# Reading a nanobody interface with a TIGR03792 family protein

The target, a TIGR03792 family protein from Cyanobacteriota: MVIEWLTFEMAPEHRERFIQADTEIWTAALSQYSGFVSKEIWIDPARENQVTAVIRWSTREAWKSIPGDALEPVAQRFNQALEFDYEMVESREFQVRRFPTTT

The starting nanobody: QWQLVESGGGLVQAGGSLRLSCTASGFTFSSYNMGWYRQTAGNEREWVAWIYRLGSTRYADSVKGRFTISRDNAKNTVYLQMNSLKPEDTAVYYCAAGEGWFVGLQYADYWGQGTPVTVSS

Here is the predicted structure of the unmutated complex.
């Protein structure tokens, strides 16, 4: 299992619209692929201008094999839905080394 | 060995125009999204424009309507046409290449060396 960890910045008043558009456009599109496991949106309460997306992929291969031709229209729709600047300020990849035990 | 080489920077009066070019080598140019960034002394590098590999574009609000990004895959080149230049556009301009689907990055896989642009008042 691989974690895609992305942090975005935008004006604080745009944060909720960013999260809504991400859910409706990016999450909806990515959830159709068999390698997609889950996605969470994290908020740092001390940083009003930031949104963190945490995406779980079954394997790196399943994640990286998604065709770019399929994703570019999704990126275009997302960017057209947002009428404000945002930027990705951090992108990290983690490999899950140990999974939680069930109790 | 991959390379990104910017050109076309220089000194221009306010209201003038410049065209920046960035030529890529050592990788499959048509498979990468391309962008332009700029940096003033003592500040973080800021995103200016992005062009996806299939041609869709996005611009920072500060340059919308004045700057145009384009690409020529046959020449392995991305361009930034800068019109109606202002003193605040003074910066070092960097070409970037990446697989990322989001704009606004310290996050390109590859960076050029930068080309300085000075807009005089």
């Amino acid at each position: 299992m691989v974690i895609e960890w992305l942090t975005f910045e935008m004006a604080p008043e745009h944060r909720e619209r960013f999260i809504q558009a991400d859910t409706e456009i990016w999450t909806a599109a990515l959830s159709q692929y068999s390698g997609f496991v889950s996605k969470e949106i994290w908020i740092d309460p001390a940083r009003e201008n930031q949104v963190t997306a945490v995406i779980r992929w079954s394997t790196r291969e399943a994640w990286k094999s998604i065709p770019g031709d399929a994703l570019e229209p999704v990126a275009q729709r997302f960017n057209q839905a947002l009428e404000f600047d945002y930027e990705m300020v951090e992108s990290r990849e983690f490999q899950v080394r140990r999974f939680p035990t069930t109790t | 060995q991959w390379q990104l080489v910017e050109s076309g920077g220089g000194l221009v009066q306010a209201g003038g125009s410049l065209r920046l070019s960035c030529t890529a080598s050592g990788f499959t140019f048509s498979s990468y999204n391309m962008g332009w960034y700029r940096q003033t002394a003592g500040n973080e590098r800021e995103w200016v424009a992005w062009i996806y590999r299939l041609g869709s574009t996005r611009y920072a609000d500060s340059v919308k309507g004045r700057f145009t990004i384009s690409r020529d895959n046959a020449k392995n080149t991305v361009y930034l046409q800068m019109n109606s230049l202002k003193p605040e556009d003074t910066a070092v301009y960097y070409c970037a290449a990446g697989e990322g689907w989001f704009v606004g990055l310290q996050y390109a896989d590859y960076w050029g060396q930068g080309t300085p642009v000075t807009v005089s008042s």

The target's site combines a hydrophobic patch (L6, F8, W26, F78, Y86, M88), an acidic helix carrying D69 and E72, and a strand running from E87 to S91. At the start, the binder's CDR2 lies along the helix, while W101 and F102 of its CDR3 cover the patch. Nanobody numbering is sequential along the chain.

Every structure and effect on binding here comes from a computer model, with nothing measured.

## F102→Y and Q106→A

Do F102→Y and Q106→A leave affinity intact? No, predicted affinity actually rises, and both changes are carried forward. Y102 keeps the ring's contacts with the target's hydrophobic patch and adds a hydrogen bond to target D22. Position 106 only grazes the target before and after. The new hydroxyl is a plausible cause, though the pair shares the credit.

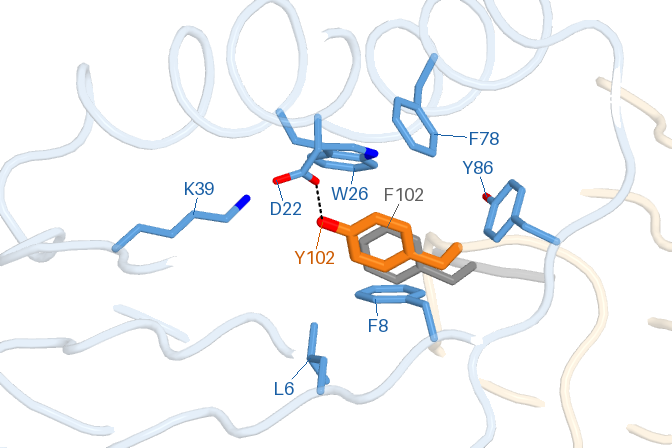
F102→Y, with the old side chain gray, the new one orange, and target residues including D22, W26 and F78 blue. Only one of the repeated predictions is pictured each time, with dashes for its possible hydrogen bonds; the description keeps to bonds found in a majority of the models.

## V103→P and L105→R

Where do V103→P and L105→R stand against the best design so far? About level in predicted binding, so neither is kept. R105 forms salt bridges with target E9 and E87, and both new residues bond to the backbone of target M88. However, binder Y102 loses its bond to target D22, so gains and losses may cancel.

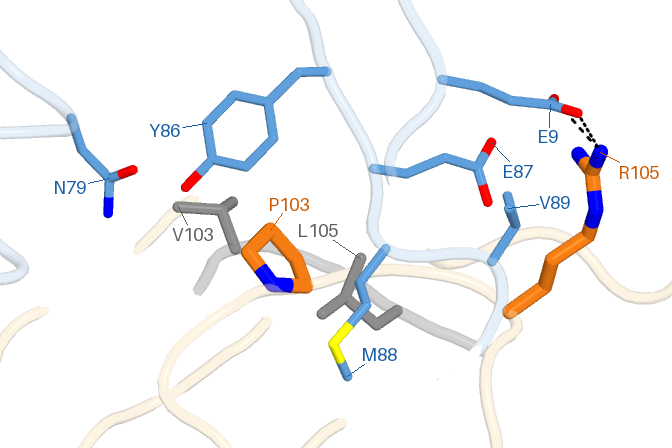
V103→P and L105→R beside target E9, Y86, E87 and M88.

## L54→H

Gain, loss or no change from L54→H? A large predicted loss. L54 rests against target D69 and E72, and with histidine the model cannot place the binder reliably. A rigid, polar ring may fit this helix surface less well than leucine.

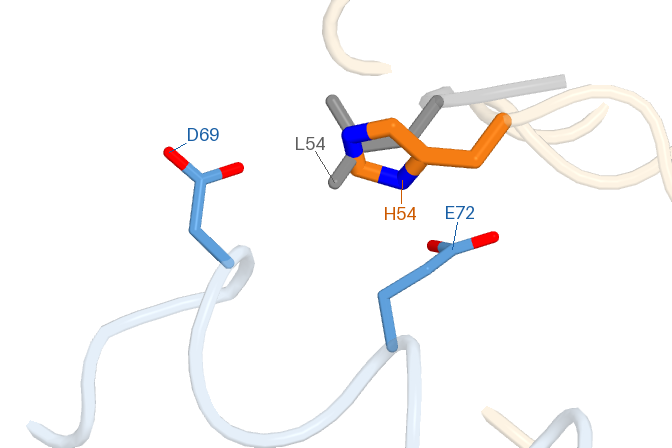
L54→H beside target D69 and E72.

## G55→Y and G104→N

Does affinity survive G55→Y and G104→N? No, it is predicted to fall sharply, and the binding geometry becomes uncertain. G55 makes a backbone hydrogen bond to target E72, while G104 only brushes target E87. Either loop may need glycine's small size or backbone freedom.

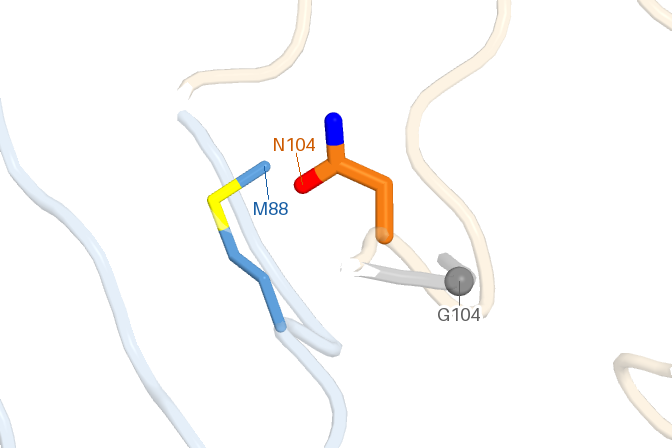
G104→N, laid onto the earlier design's pose, near target M88.

## Y52→A and G104→L

How does a design with Y52→A and G104→L compare? Far behind the best design so far in predicted binding, with no dependable pose. Alanine removes a ring that leans on target E72 and A75 and a hydroxyl that bonds to target N79. Leucine's bulk at 104 may add to the cost.

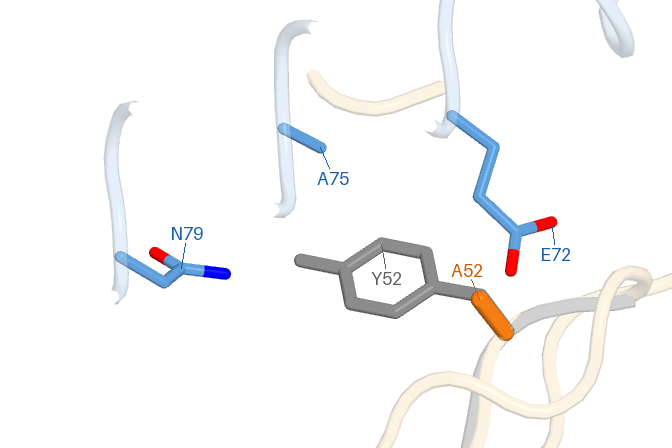
Y52→A, overlaid on the earlier pose, with target E72, A75 and N79.

## G104→R

Does G104→R alone bring a gain, a loss or neither? A predicted loss, with the binder's placement in doubt. Glycine's faint contact with target E87 does not explain this; perhaps the loop's shape suffers from a side chain here.

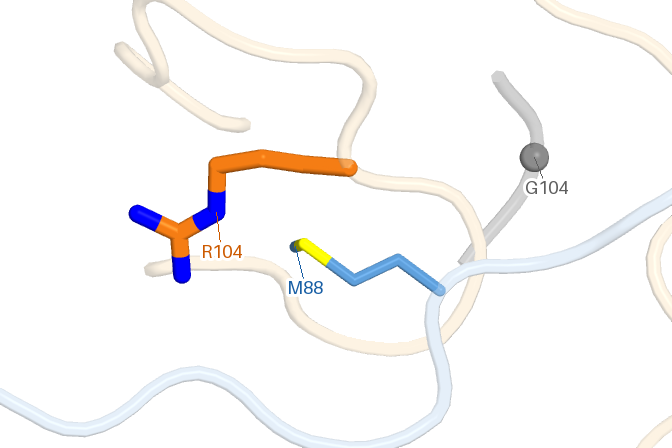
G104→R, overlaid on the earlier pose, near target M88.

## Y102→I

Is affinity preserved with Y102→I? No, modelled affinity drops steeply, and no trustworthy complex emerges. Isoleucine is hydrophobic, but it probably cannot span the target's patch as tyrosine does, and it has no hydroxyl for target D22.

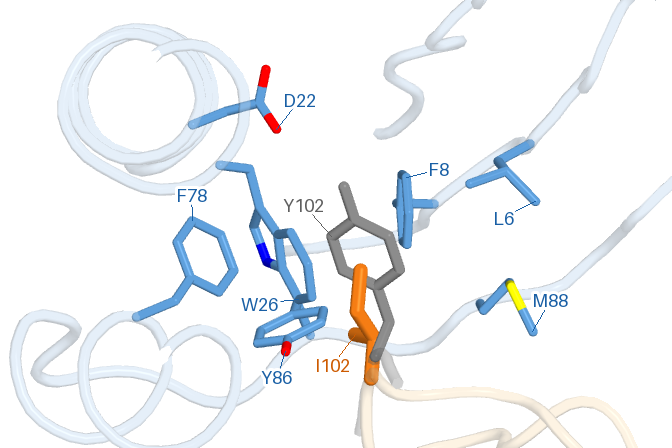
Y102→I among target L6, F8, D22 and W26.

## S56→Q and Y107→Q

Where do S56→Q and Y107→Q leave the binder? Far behind in predicted binding, its pose unresolved. Small S56 hydrogen-bonds to target E72 through both backbone and side chain, an arrangement that longer glutamine may disrupt. Y107 merely skims target M88, although its change cannot be cleared of blame.

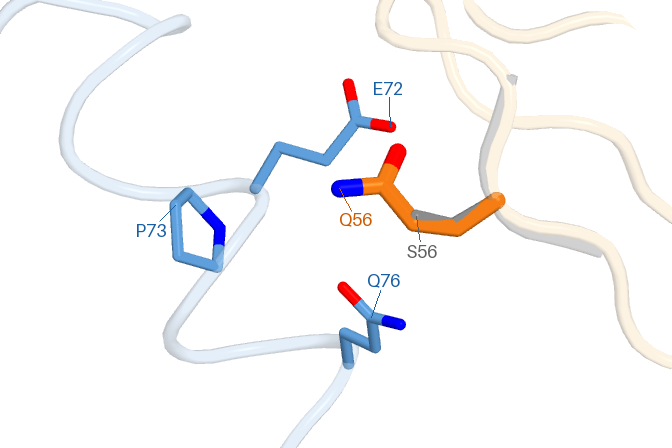
S56→Q, overlaid on the earlier pose, with target E72, P73 and Q76.

## Y102→G

Gain, loss or no change from Y102→G? A large computed loss, without a reliable structure. Glycine removes the whole side chain, presumably leaving the target's hydrophobic patch uncovered.

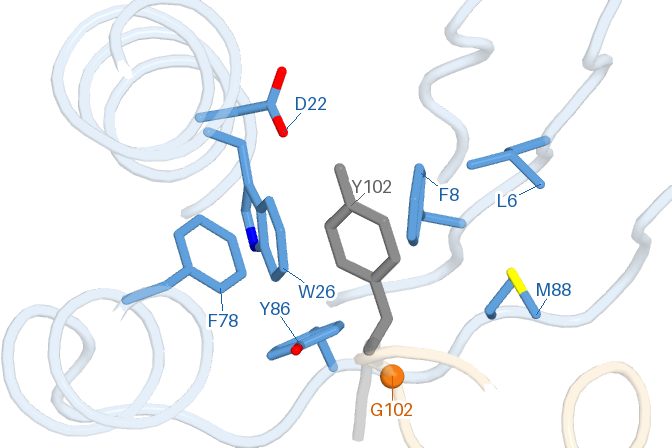
Y102→G, overlaid on the earlier pose, among target W26, F78, Y86 and M88.

## Y52→K and Y102→L

Does affinity hold with Y52→K and Y102→L? No, it is expected to plunge, and the model settles on no convincing arrangement. The binder gives up its rings against the target's helix and patch, along with their hydroxyl bonds. Lysine's charge and leucine's hydrophobicity apparently cannot together make up for that.

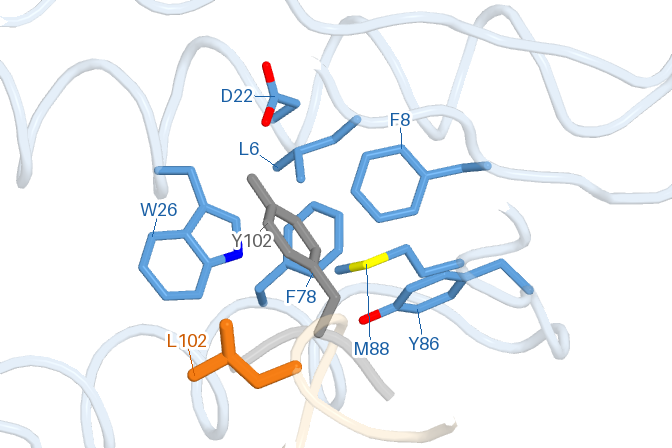
Y102→L among target F8, D22, W26 and F78.

## R58→E and Y107→A

Where do R58→E and Y107→A stand against the best design so far? Far ahead in predicted binding, and both are carried forward. E58 still touches target N79 but gives up arginine's hydrogen bonds to the backbone of target N79 and F84. A107, like the tyrosine, hardly reaches target M88. These contacts do not explain the gain, and neither change is tested alone.

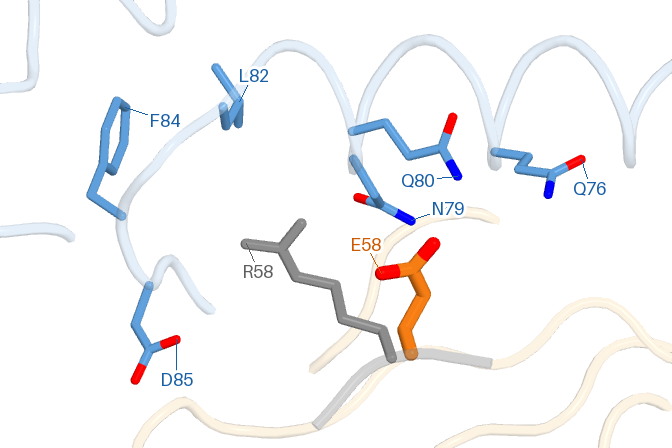
R58→E near target N79, F84 and D85.

## L54→G and Y102→G

Do L54→G and Y102→G help, hurt or do nothing? They hurt predicted binding badly. G54 keeps the backbone bond to target E72 but loses leucine's packing against the helix. G102 retains only glancing contact with target Y86 and M88. Backbone bonds seem insufficient once this much side-chain packing is gone.

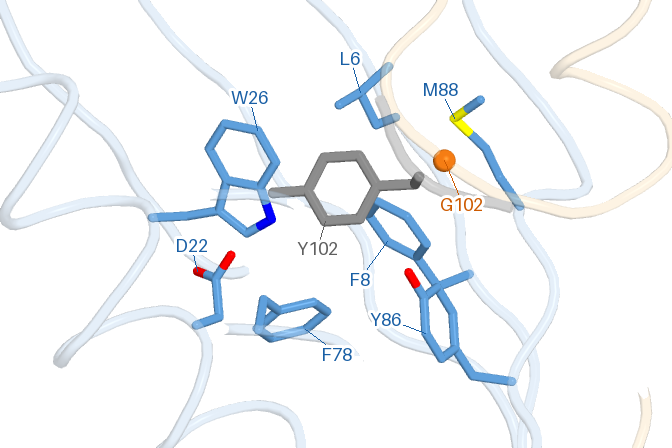
Y102→G among target W26, F78, Y86 and M88.

## Y52→W

Does Y52→W leave affinity intact? Yes, predicted affinity is about the same, and tyrosine stays. Tryptophan still covers target E72 and A75. Hydrogen bonds to target N79 and D22 are among those lost, while binder S56 gains one to target Q76. This suggests that the ring at 52 matters more than its hydroxyl.

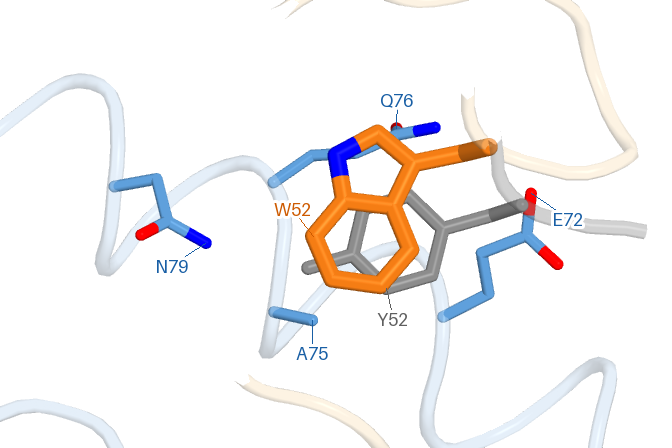
Y52→W beside target E72, A75, Q76 and N79.

## Y102→P

How does Y102→P compare with the best design so far? Far behind in modelled binding, with no credible placement. Proline lacks tyrosine's reach into the target's patch and may also distort CDR3.

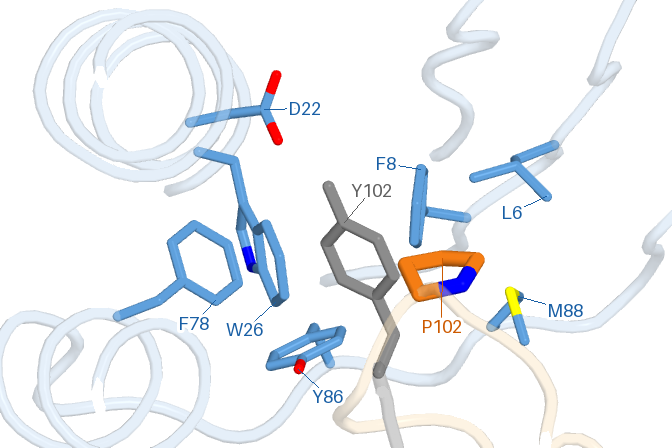
Y102→P, overlaid on the earlier pose, among target L6, F8, W26 and F78.

## R53→L

Gain, loss or no change from R53→L? A predicted gain, and leucine is carried forward. The salt bridge to target D69 gives way to packing against target G68, and the backbone bond to target E72 remains. Binder E99 also gains a salt bridge with target K64. Close packing and this new pairing may outweigh the old one.

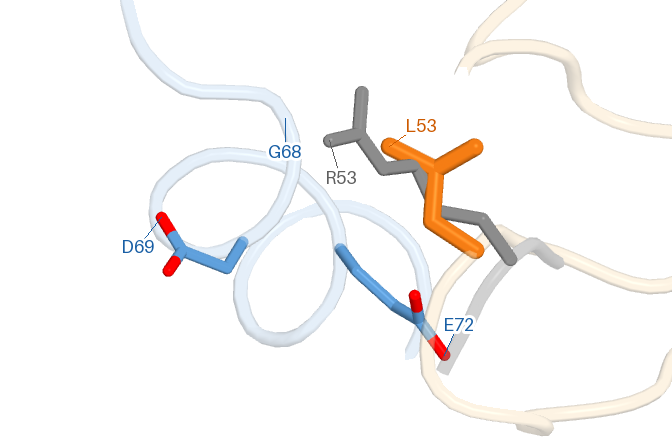
R53→L beside target G68, D69 and E72.

## Y52→V and A106→L

Does affinity withstand Y52→V and A106→L? No, computed affinity falls a long way, and the pose is doubtful. Valine removes the ring against the target's helix. A106 by now nestles against target M88, V89 and E90 and bonds to the M88 backbone, so leucine may crowd that strand.

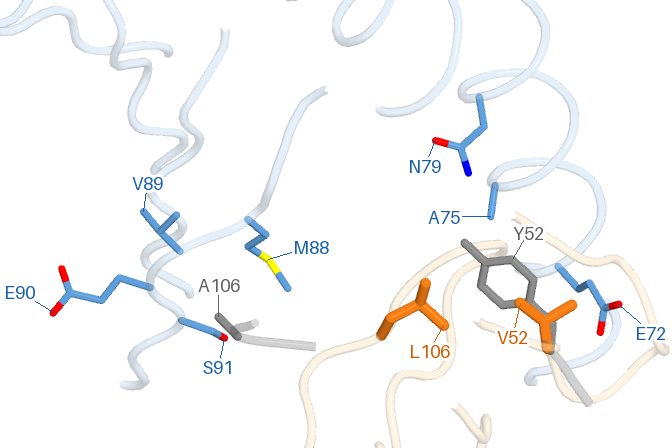
Y52→V and A106→L, overlaid on the earlier pose, with target E72, A75, M88 and E90.

## W101→Y and V103→P

Where do W101→Y and V103→P place the design? Behind the best design so far in predicted binding. Y101 keeps target W26, L71 and E72 but trades G68 for A75. P103, lacking an amide hydrogen, loses valine's backbone bond to target Y86. Binder Y52 and Y102 also lose their hydrogen bonds, and either change could be responsible.

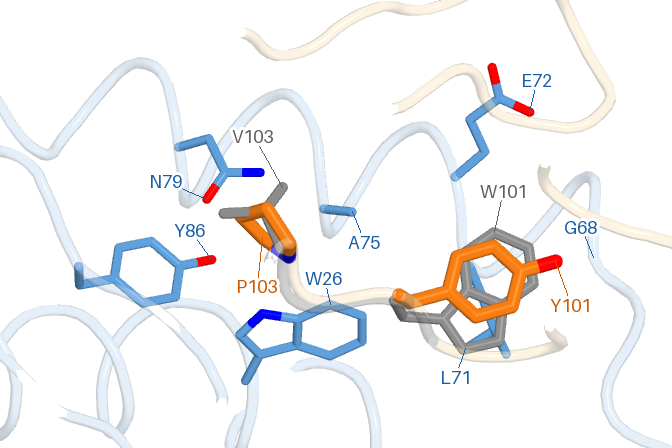
W101→Y and V103→P with target W26, G68, L71 and Y86.

## What this target wants

The best design overall: QWQLVESGGGLVQAGGSLRLSCTASGFTFSSYNMGWYRQTAGNEREWVAWIYLLGSTEYADSVKGRFTISRDNAKNTVYLQMNSLKPEDTAVYYCAAGEGWYVGLAAADYWGQGTPVTVSS

It carries R53→L, R58→E, F102→Y, Q106→A and Y107→A, and is predicted to bind far better than the start.

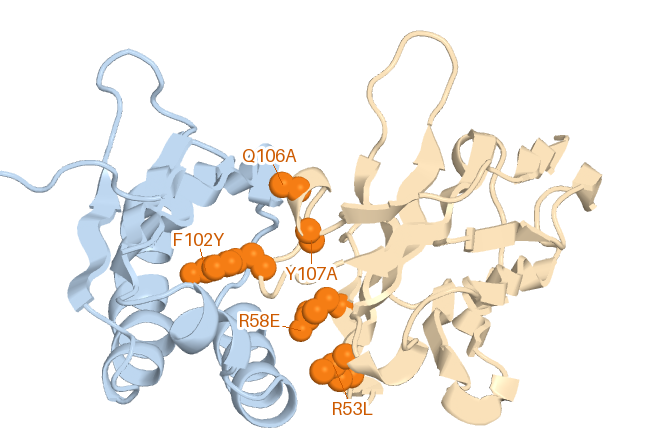
The final complex, with the target pale blue, the binder pale orange and side chains that differ from the start as orange spheres.

On the target's hydrophobic patch, the predictions favor binder W101 and an aromatic ring at 102, preferably tyrosine, which can reach target D22. Along the helix they favor an aromatic at binder position 52, leucines at 53 and 54, and small G55 and S56 bonding to target E72. Against the strand, the favored design uses backbone bonds from V103, L105 and A106 and keeps G104. Binder E58 and A107 are favored as a pair, for reasons the contacts leave open.

The predictions disfavor nonaromatic residues at binder position 102, histidine at 54 and arginine at 104. Paired changes also caution against removing the ring at 52 or enlarging 55, 56 or A106. Although the site is acidic, adding positive charge earns no predicted advantage in these designs, where close fit appears to count for more.